The target is 1-phosphofructokinase from Bacilli, an enzyme that phosphorylates fructose 1-phosphate; the sequence used may cover only one domain.

Target sequence: MIYTLTLNPSVDYIIEADEIQLGSLNRSSKETKLPGGKGINVSRVLRSLGVESKATGFIGGFTGKYVEEFLNQEGVQTRFVNVEGDTRINVKLKAGTETEINAAALKSQNWQ

The binder was a 117-residue nanobody (VHH), numbered sequentially along its chain rather than by an antibody scheme.

Starting nanobody: QVQLQESGGGLVQAGGSLRLSCAASGSTSSIDAMGWYRQAPGKQRELVAVILDDLTDYADSVKGRFTISRDNAKNTVYLQMDSLRPEDTAVYYCNAARLGYRIEQYWGQGTQVTVSS

The predicted pose of the binder on its target:
Amino acid sequence: MIYTLTLNPSVDYIIEADEIQLGSLNRSSKETKLPGGKGINVSRVLRSLGVESKATGFIGGFTGKYVEEFLNQEGVQTRFVNVEGDTRINVKLKAGTETEINAAALKSQNWQ
Amino acid sequence: QVQLQESGGGLVQAGGSLRLSCAASGSTSSIDAMGWYRQAPGKQRELVAVILDDLTDYADSVKGRFTISRDNAKNTVYLQMDSLRPEDTAVYYCNAARLGYRIEQYWGQGTQVTVSS
């Protein structure tokens, strides 16, 4: 049994737009939400290859629930520890060029 | 788009060795995992070996006899097959997986391995 570990999972919120004007209202053309984190990504790839694994790590709040439910719907087994706070949201903006805005990870003291 | 080309198959006596190669071309920088599957006549395709970064995994039937490896500079994955048995006779398929919103998989045409007793 392979166990993957993601200490700081995320919800990756991918926003597509033609152009962004700072300081103004902008509208996206497409939004996509996925779970993020290297261990989570490994478990998703292993599942697609028919290799069993368990995704582990720390999640919290409604965003953490989204991560776990997403993985379960793909058939990835999960054993996350629930902690205080919300699993971070990372924004990836695709508007000609790609810009990433990463939220702060849950602090390690929340794991206690 | 990723294209996979297998080579190194052939006829070998039981106890012998073969080395399969799978060269990837196209959009190869985004490949997350590569592996080998095999299909014997009248049987379902089965996983033989997979490599993802430093992680490797094998089917129980080939552990200790087969070794998967990857040369990232050549975008090539290898399957070293030692102590071959007649039951290893199959078409061997290379596979590559790309992580995106959905997992994308790519397959080679296959290479025949025949092990005579």
């Amino acid at each position: 049994m392979i166990y993957t570990l993601t200490l700081n999972p995320s919800v990756d919120y991918i926003i597509e737009a033609d152009e962004i004007q700072l300081g103004s209202l902008n509208r996206s053309s497409k939004e996509t939400k996925l779970p993020g984190g290297k261990g989570i990504n490994v478990s998703r790839v292993l599942r697609s290859l028919g290799v069993e694994s368990k995704a582990t790590g720390f999640i919290g709040g409604f965003t953490g629930k989204y991560v776990e439910e997403f993985l379960n719907q793909e058939g990835v087994q999960t054993r996350f520890v629930n902690v205080e706070g919300d699993t971070r949201i990372n924004v990836k903006l695709k508007a000609g060029t790609e810009t990433e805005i990463n939220a702060a990870a849950l602090k390690s003291q929340n794991w206690q | 788009q990723v294209q996979l080309q297998e080579s190194g198959g052939g006829l070998v006596q039981a106890g012998g060795s073969l080395r399969l190669s799978c060269a990837a071309s196209g959009s190869t920088s985004s490949i997350d995992a590569m592996g080998w599957y095999r299909q014997a006549p009248g049987k379902q395709r089965e996983l033989v070996a997979v490599i993802l970064d430093d992680l490797t995994d094998y089917a129980d039937s080939v552990k200790g006899r087969f070794t998967i490896s990857r040369d990232n500079a050549k975008n090539t994955v290898y399957l070293q097959m030692d102590s071959l048995r007649p039951e290893d006779t199959a078409v061997y398929y290379c596979n590559a997986a790309r992580l995106g919103y959905r997992i994308e998989q790519y397959w080679g045409q296959g290479t025949q391995v025949t092990v005579s007793s």

The site centred on a helical stretch of the target carrying K38, N41, V42, R44, V45, S48 and L49, flanked by strand residues I2, T32 and L34. The nanobody met it with CDR2, CDR3 and framework residue Y37. All structures and binding outcomes here are predictions, with no measured affinities behind them.

Each design was built on and compared with the reference, meaning the best design up to that point, initially the starting nanobody.

## Design 1: position 103

I103→P ranked far worse than the reference. In CDR3, I103 had rested against R44, V45 and S48 on the target helix, and with proline the complex could not be modelled reliably. Proline restricts the backbone and lacks an amide hydrogen, so it may have distorted the loop as well as removing that contact.

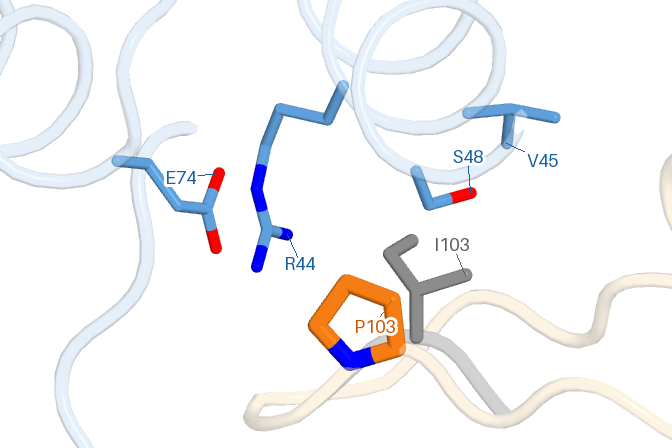
I103→P near target R44, V45 and S48, with the old side chain in gray, the new one in orange and target residues in blue. Throughout, dashed lines are the polar contacts of just the one model drawn; only those that persist from model to model count as bonds in the text.

## Design 2: position 101

Y101→E left the ranking about level. The CDR3 tyrosine had lain against target T32 and L34, with a backbone hydrogen bond to R44. Glutamate instead formed a salt bridge with target K30 but came close to the like-charged E16, so benefits and costs may have cancelled.

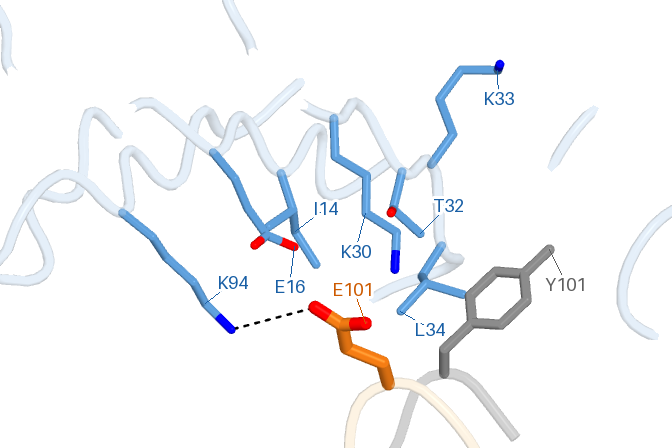
Y101→E with target E16, K30, T32 and L34.

## Design 3: position 102

R102→E made no appreciable difference to predicted binding. The CDR3 arginine had only grazed target R44, and glutamate found no stable partner. Indifference to a charge reversal suggested that this side chain lay outside the working interface.

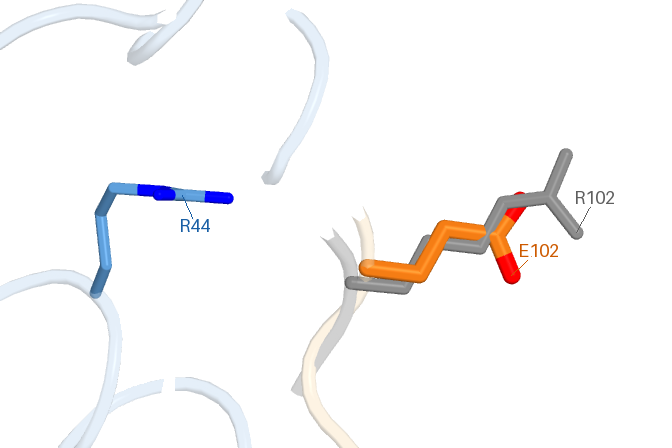
R102→E beside target R44.

## Design 4: position 101

Y101→I ranked about the same as the reference. Isoleucine kept the contacts with target T32 and L34 and the backbone hydrogen bond to R44. This strand surface apparently did not need an aromatic ring.

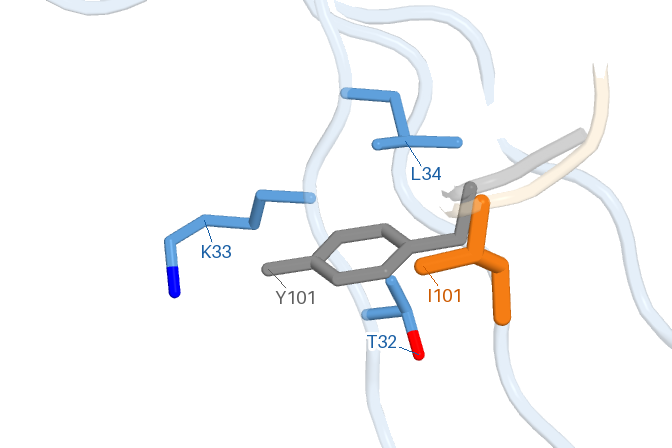
Y101→I with target T32, K33 and L34.

## Design 5: position 95

N95→D was a predicted loss. At the base of CDR3, both asparagine and aspartate made only marginal contact with target L49, so the contacts did not explain the result. A charge near that hydrophobic residue may have been costly to shield from water.

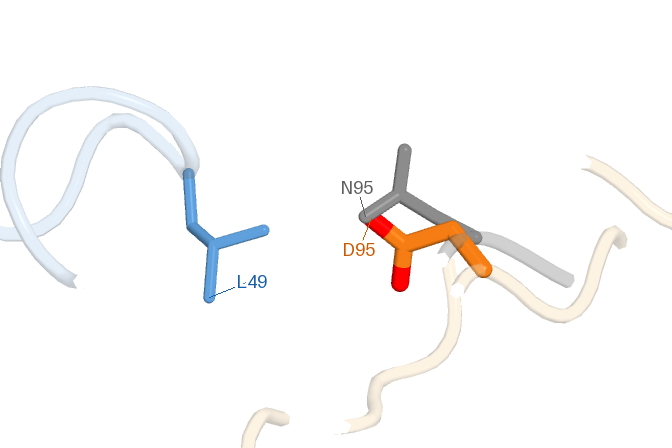
N95→D beside target L49.

## Design 6: positions 52, 95 and 99

L52→E + N95→P + L99→K brought a large predicted loss, and no dependable binding pose emerged. L52 in CDR2 had covered target V42 and V45, L99 in CDR3 had lain along N41, R44 and V45, and N95 had skimmed L49. Charges facing the valines or a proline at the loop's base could each have been disruptive, but their effects could not be separated.

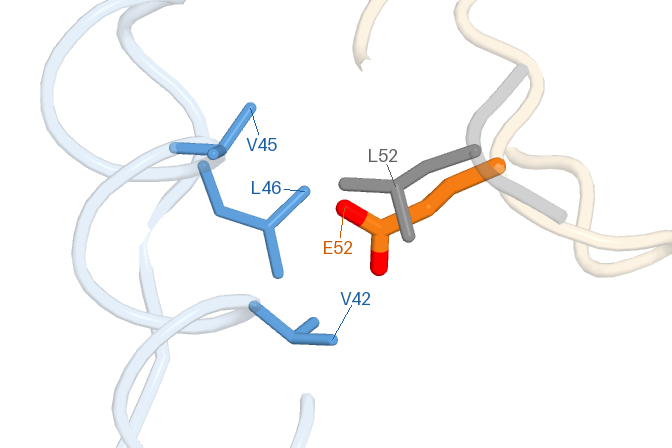
L52→E, laid onto the earlier design's pose, with target V42, V45 and L46.

## Design 7: position 50

With V50→I, the ranking hardly moved. The CDR2 valine had contacted target L49, and the longer isoleucine also reached V51. This hydrophobic patch had room for an extra carbon but offered no evident reward for it.

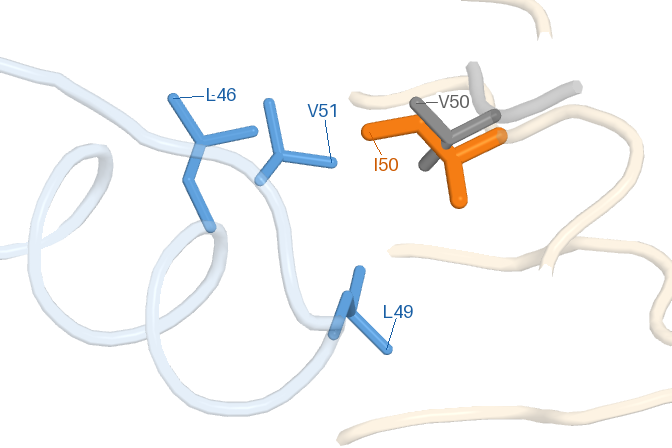
V50→I with target L46, L49 and V51.

## Design 8: position 102

R102→G was neutral in the predictions. Glycine, like arginine, merely brushed target R44. Together with design 3, this indicated that the side chain contributed little.

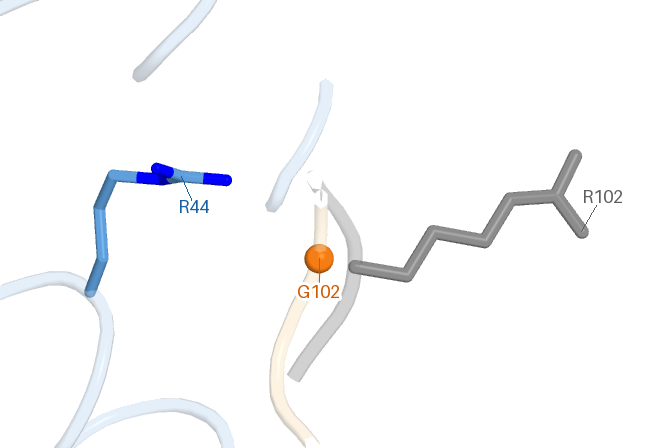
R102→G beside target R44.

## Design 9: position 99

L99→G gave a predicted gain. Leucine had sat against target N41, R44 and V45, whereas glycine only skimmed N41 and V45. Elsewhere, nanobody D32 gained a contact with V45 and I103 lost its own. The loops may have settled differently around the helix, though the contacts offered no clear reason for the gain. G99 was carried into the new reference.

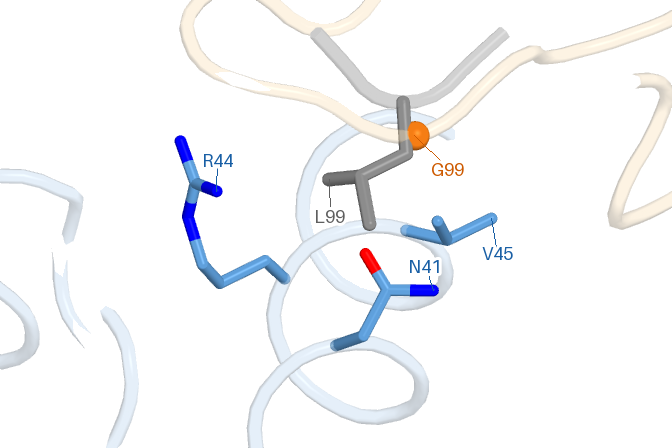
L99→G with target N41, R44 and V45.

## Design 10: position 100

G100→N ranked worse. The CDR3 glycine had made a backbone hydrogen bond to target R44, while asparagine kept only faint contact with N41 and R44. Glycine can adopt backbone angles that are costly for other residues, and the loop may have relied on that freedom.

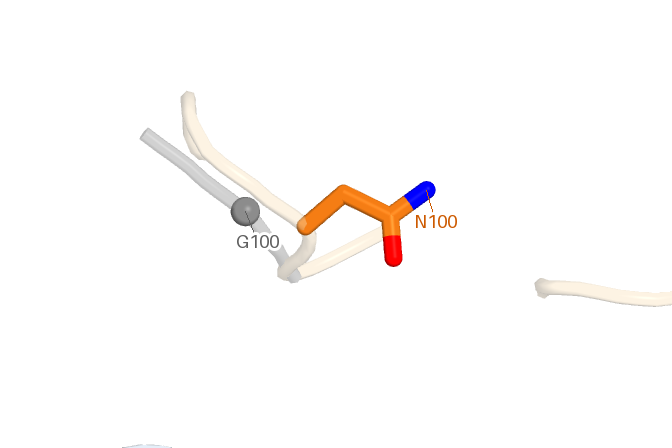
G100→N, with no target residue close enough to be drawn.

## Design 11: position 105

Q105→H ranked better. Glutamine, near the end of CDR3, had hydrogen-bonded to the backbone of target S48. Histidine retained that bond, also bonded to the serine itself, and laid its ring against S48 and L49. A flat ring with polar nitrogens plausibly suited this part-polar, part-hydrophobic end of the helix. Nanobody V50 also gained contact with target V51, while A97 lost contact with L49. The reference now carried G99 and H105.

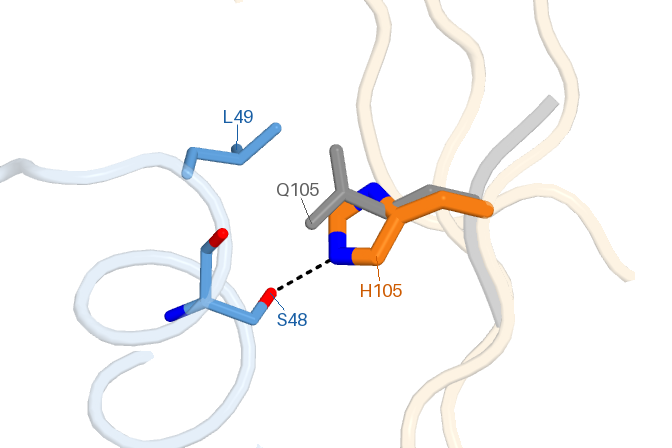
Q105→H with target S48 and L49.

## Design 12: position 103

I103→V produced a predicted loss. Isoleucine had contacted target R44 and S48; valine touched these and V45, but nanobody Y101 lost its contact with L34. The shorter side chain may have shifted CDR3 at the expense of its fit against the strand in this background.

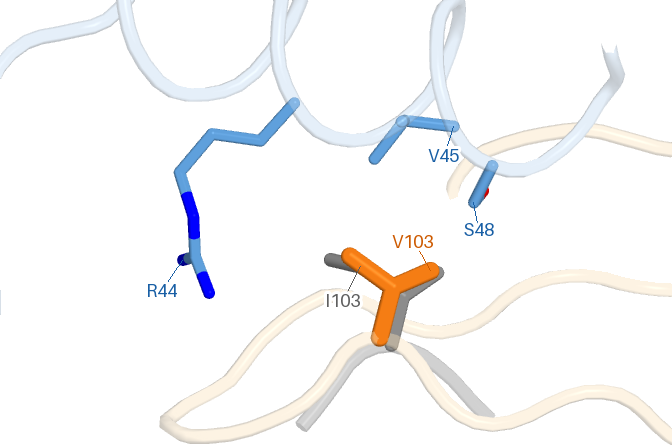
I103→V with target R44, V45 and S48.

## Design 13: positions 100, 101 and 103

G100→R + Y101→E + I103→V ranked far worse. Arginine lost the glycine's backbone hydrogen bond to target R44 and only grazed L34 and R44. E101 formed a salt bridge with K30 and kept the tyrosine's contacts except F70, while V103 added V45. Nanobody V50 lost contact with target V51. Replacing G100 was a plausible contributor, given design 10 and the positive charge brought near R44, but it was not isolated here.

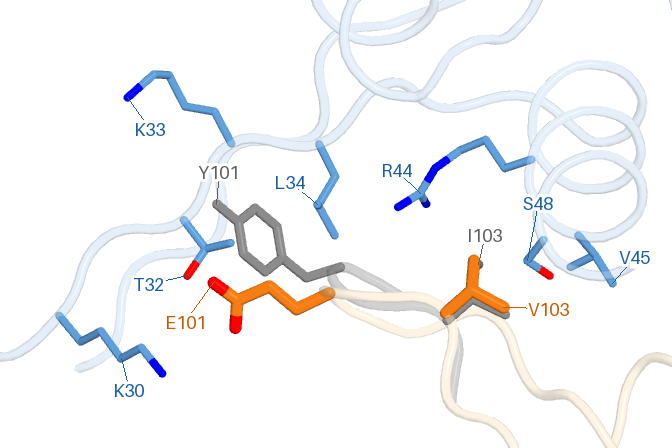
Y101→E + I103→V with target K30, T32, L34, R44, V45 and S48.

## Design 14: position 101

Y101→E, tried alone on the current reference, ranked about even with it. Glutamate kept the contacts with target T32 and L34 and the backbone hydrogen bond to R44. It gave up the tyrosine's contact with F70, apparently at little cost, and this time formed no salt bridge with K30.

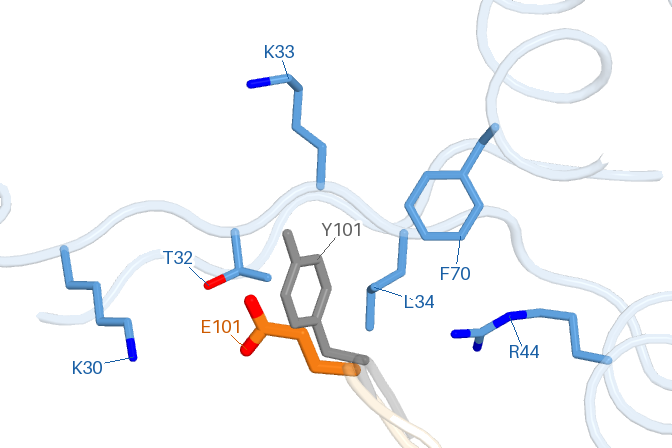
Y101→E with target K30, T32, L34, R44 and F70.

## Design 15: position 103

I103→E led to a large predicted loss. Isoleucine had rested on target R44 and S48. Glutamate kept S48 and formed a salt bridge with R47, but also approached the negative E74. Nanobody Y101 picked up contact with target I14 and a hydrogen bond to E16, while in CDR2, V50 and D57 lost target V51 and L52 lost L46. The charge seemed to shift the binder away from its hydrophobic contacts, a cost the salt bridge did not repay.

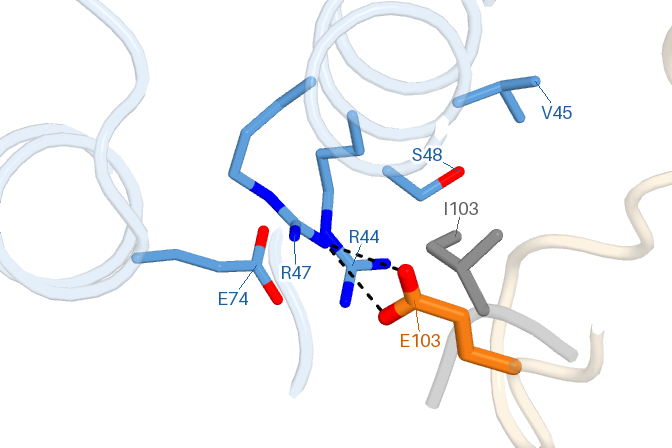
I103→E with target R44, R47, S48 and E74.

## Design 16: positions 57, 101 and 103

D57→F + Y101→F + I103→S ranked far below the reference, with no trustworthy model of the complex. D57 in CDR2 had contacted target I2 and V51, Y101 had reached T32, L34 and F70, and I103 had met R44 and S48. Earlier designs made the small, polar serine a likelier culprit than F101, but the bulky F57 was never tested alone.

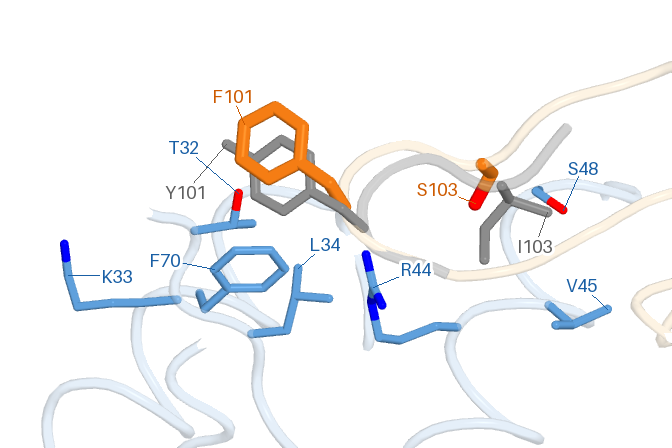
Y101→F + I103→S with target T32, L34, R44, V45, S48 and F70.

## Design 17: position 55

For L55→N, the predicted loss was large. The CDR2 leucine had nestled against target I2, which asparagine scarcely reached. The two side chains are similar in size, so the likely problem was a polar amide facing a hydrophobic surface.

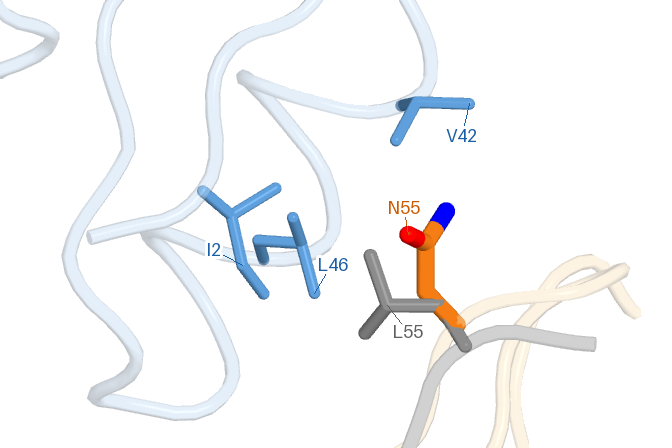
L55→N with target I2, V42 and L46.

## Design 18: positions 99, 101 and 103

G99→L + Y101→E + I103→V yielded a predicted gain and became the reference. The restored leucine again lay along target N41, R44 and V45. E101 lost the tyrosine's F70 contact but formed a salt bridge with K30, keeping T32, L34 and the backbone hydrogen bond to R44. V103 contacted V45 and S48, where isoleucine had met R44 and S48. Nanobody D32 lost its contact with V45, and G100 its hydrogen bond to R44.

Singly, E101 had been neutral and V103 had ranked worse, while removing L99 had once helped. These residues therefore seemed to depend on their surroundings, perhaps with the smaller valine making room for leucine on the helix. No single change could be credited.

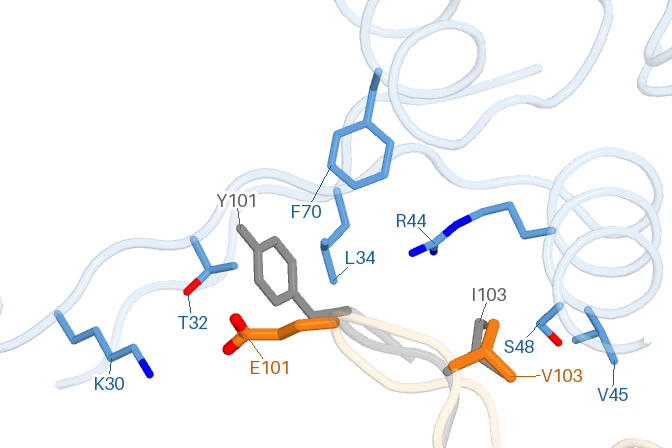
Y101→E + I103→V with target K30, T32, L34, R44, V45 and S48.

## What the predictions favor

Design 18 was the best overall. It ranked far better than the starting nanobody and had a confidently modelled interface, with net changes of Y101→E + I103→V + Q105→H.

Final nanobody: QVQLQESGGGLVQAGGSLRLSCAASGSTSSIDAMGWYRQAPGKQRELVAVILDDLTDYADSVKGRFTISRDNAKNTVYLQMDSLRPEDTAVYYCNAARLGERVEHYWGQGTQVTVSS

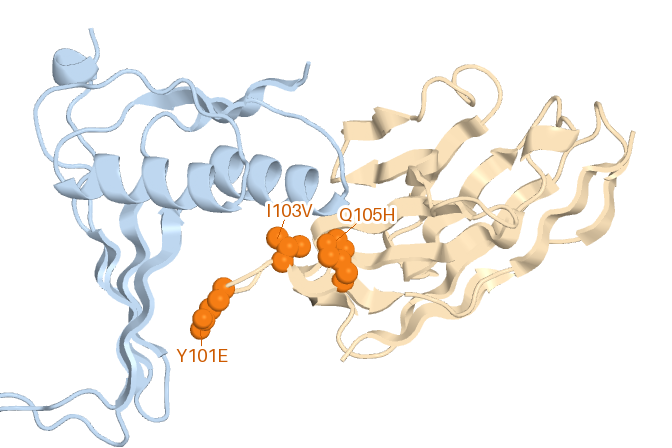
The whole final complex, with the target in pale blue, the binder in pale orange and the side chains that differ from the start as orange spheres.

The predictions favored hydrophobic cover for target I2, V42, V45, L46, L49 and V51, supplied in CDR2 by V50, L52 and L55. Around it, nanobody D53 formed a salt bridge with target K38 and Y37 hydrogen-bonded to the backbone of L49, though neither was varied.

In CDR3, they favored histidine at 105 against target S48 and L49, glycine at 100, and a branched aliphatic side chain at 103. The choice between isoleucine and valine there, like that between glycine and leucine at 99, appeared to depend on the rest of the loop. Position 101 accepted tyrosine, isoleucine or glutamate near target T32 and L34, and 102 tolerated both replacements tried.

The changes to avoid, by these predictions, were a polar amide at 55, aspartate at 95, replacement of G100, and proline or a negative charge at 103, even where that charge gained a salt bridge.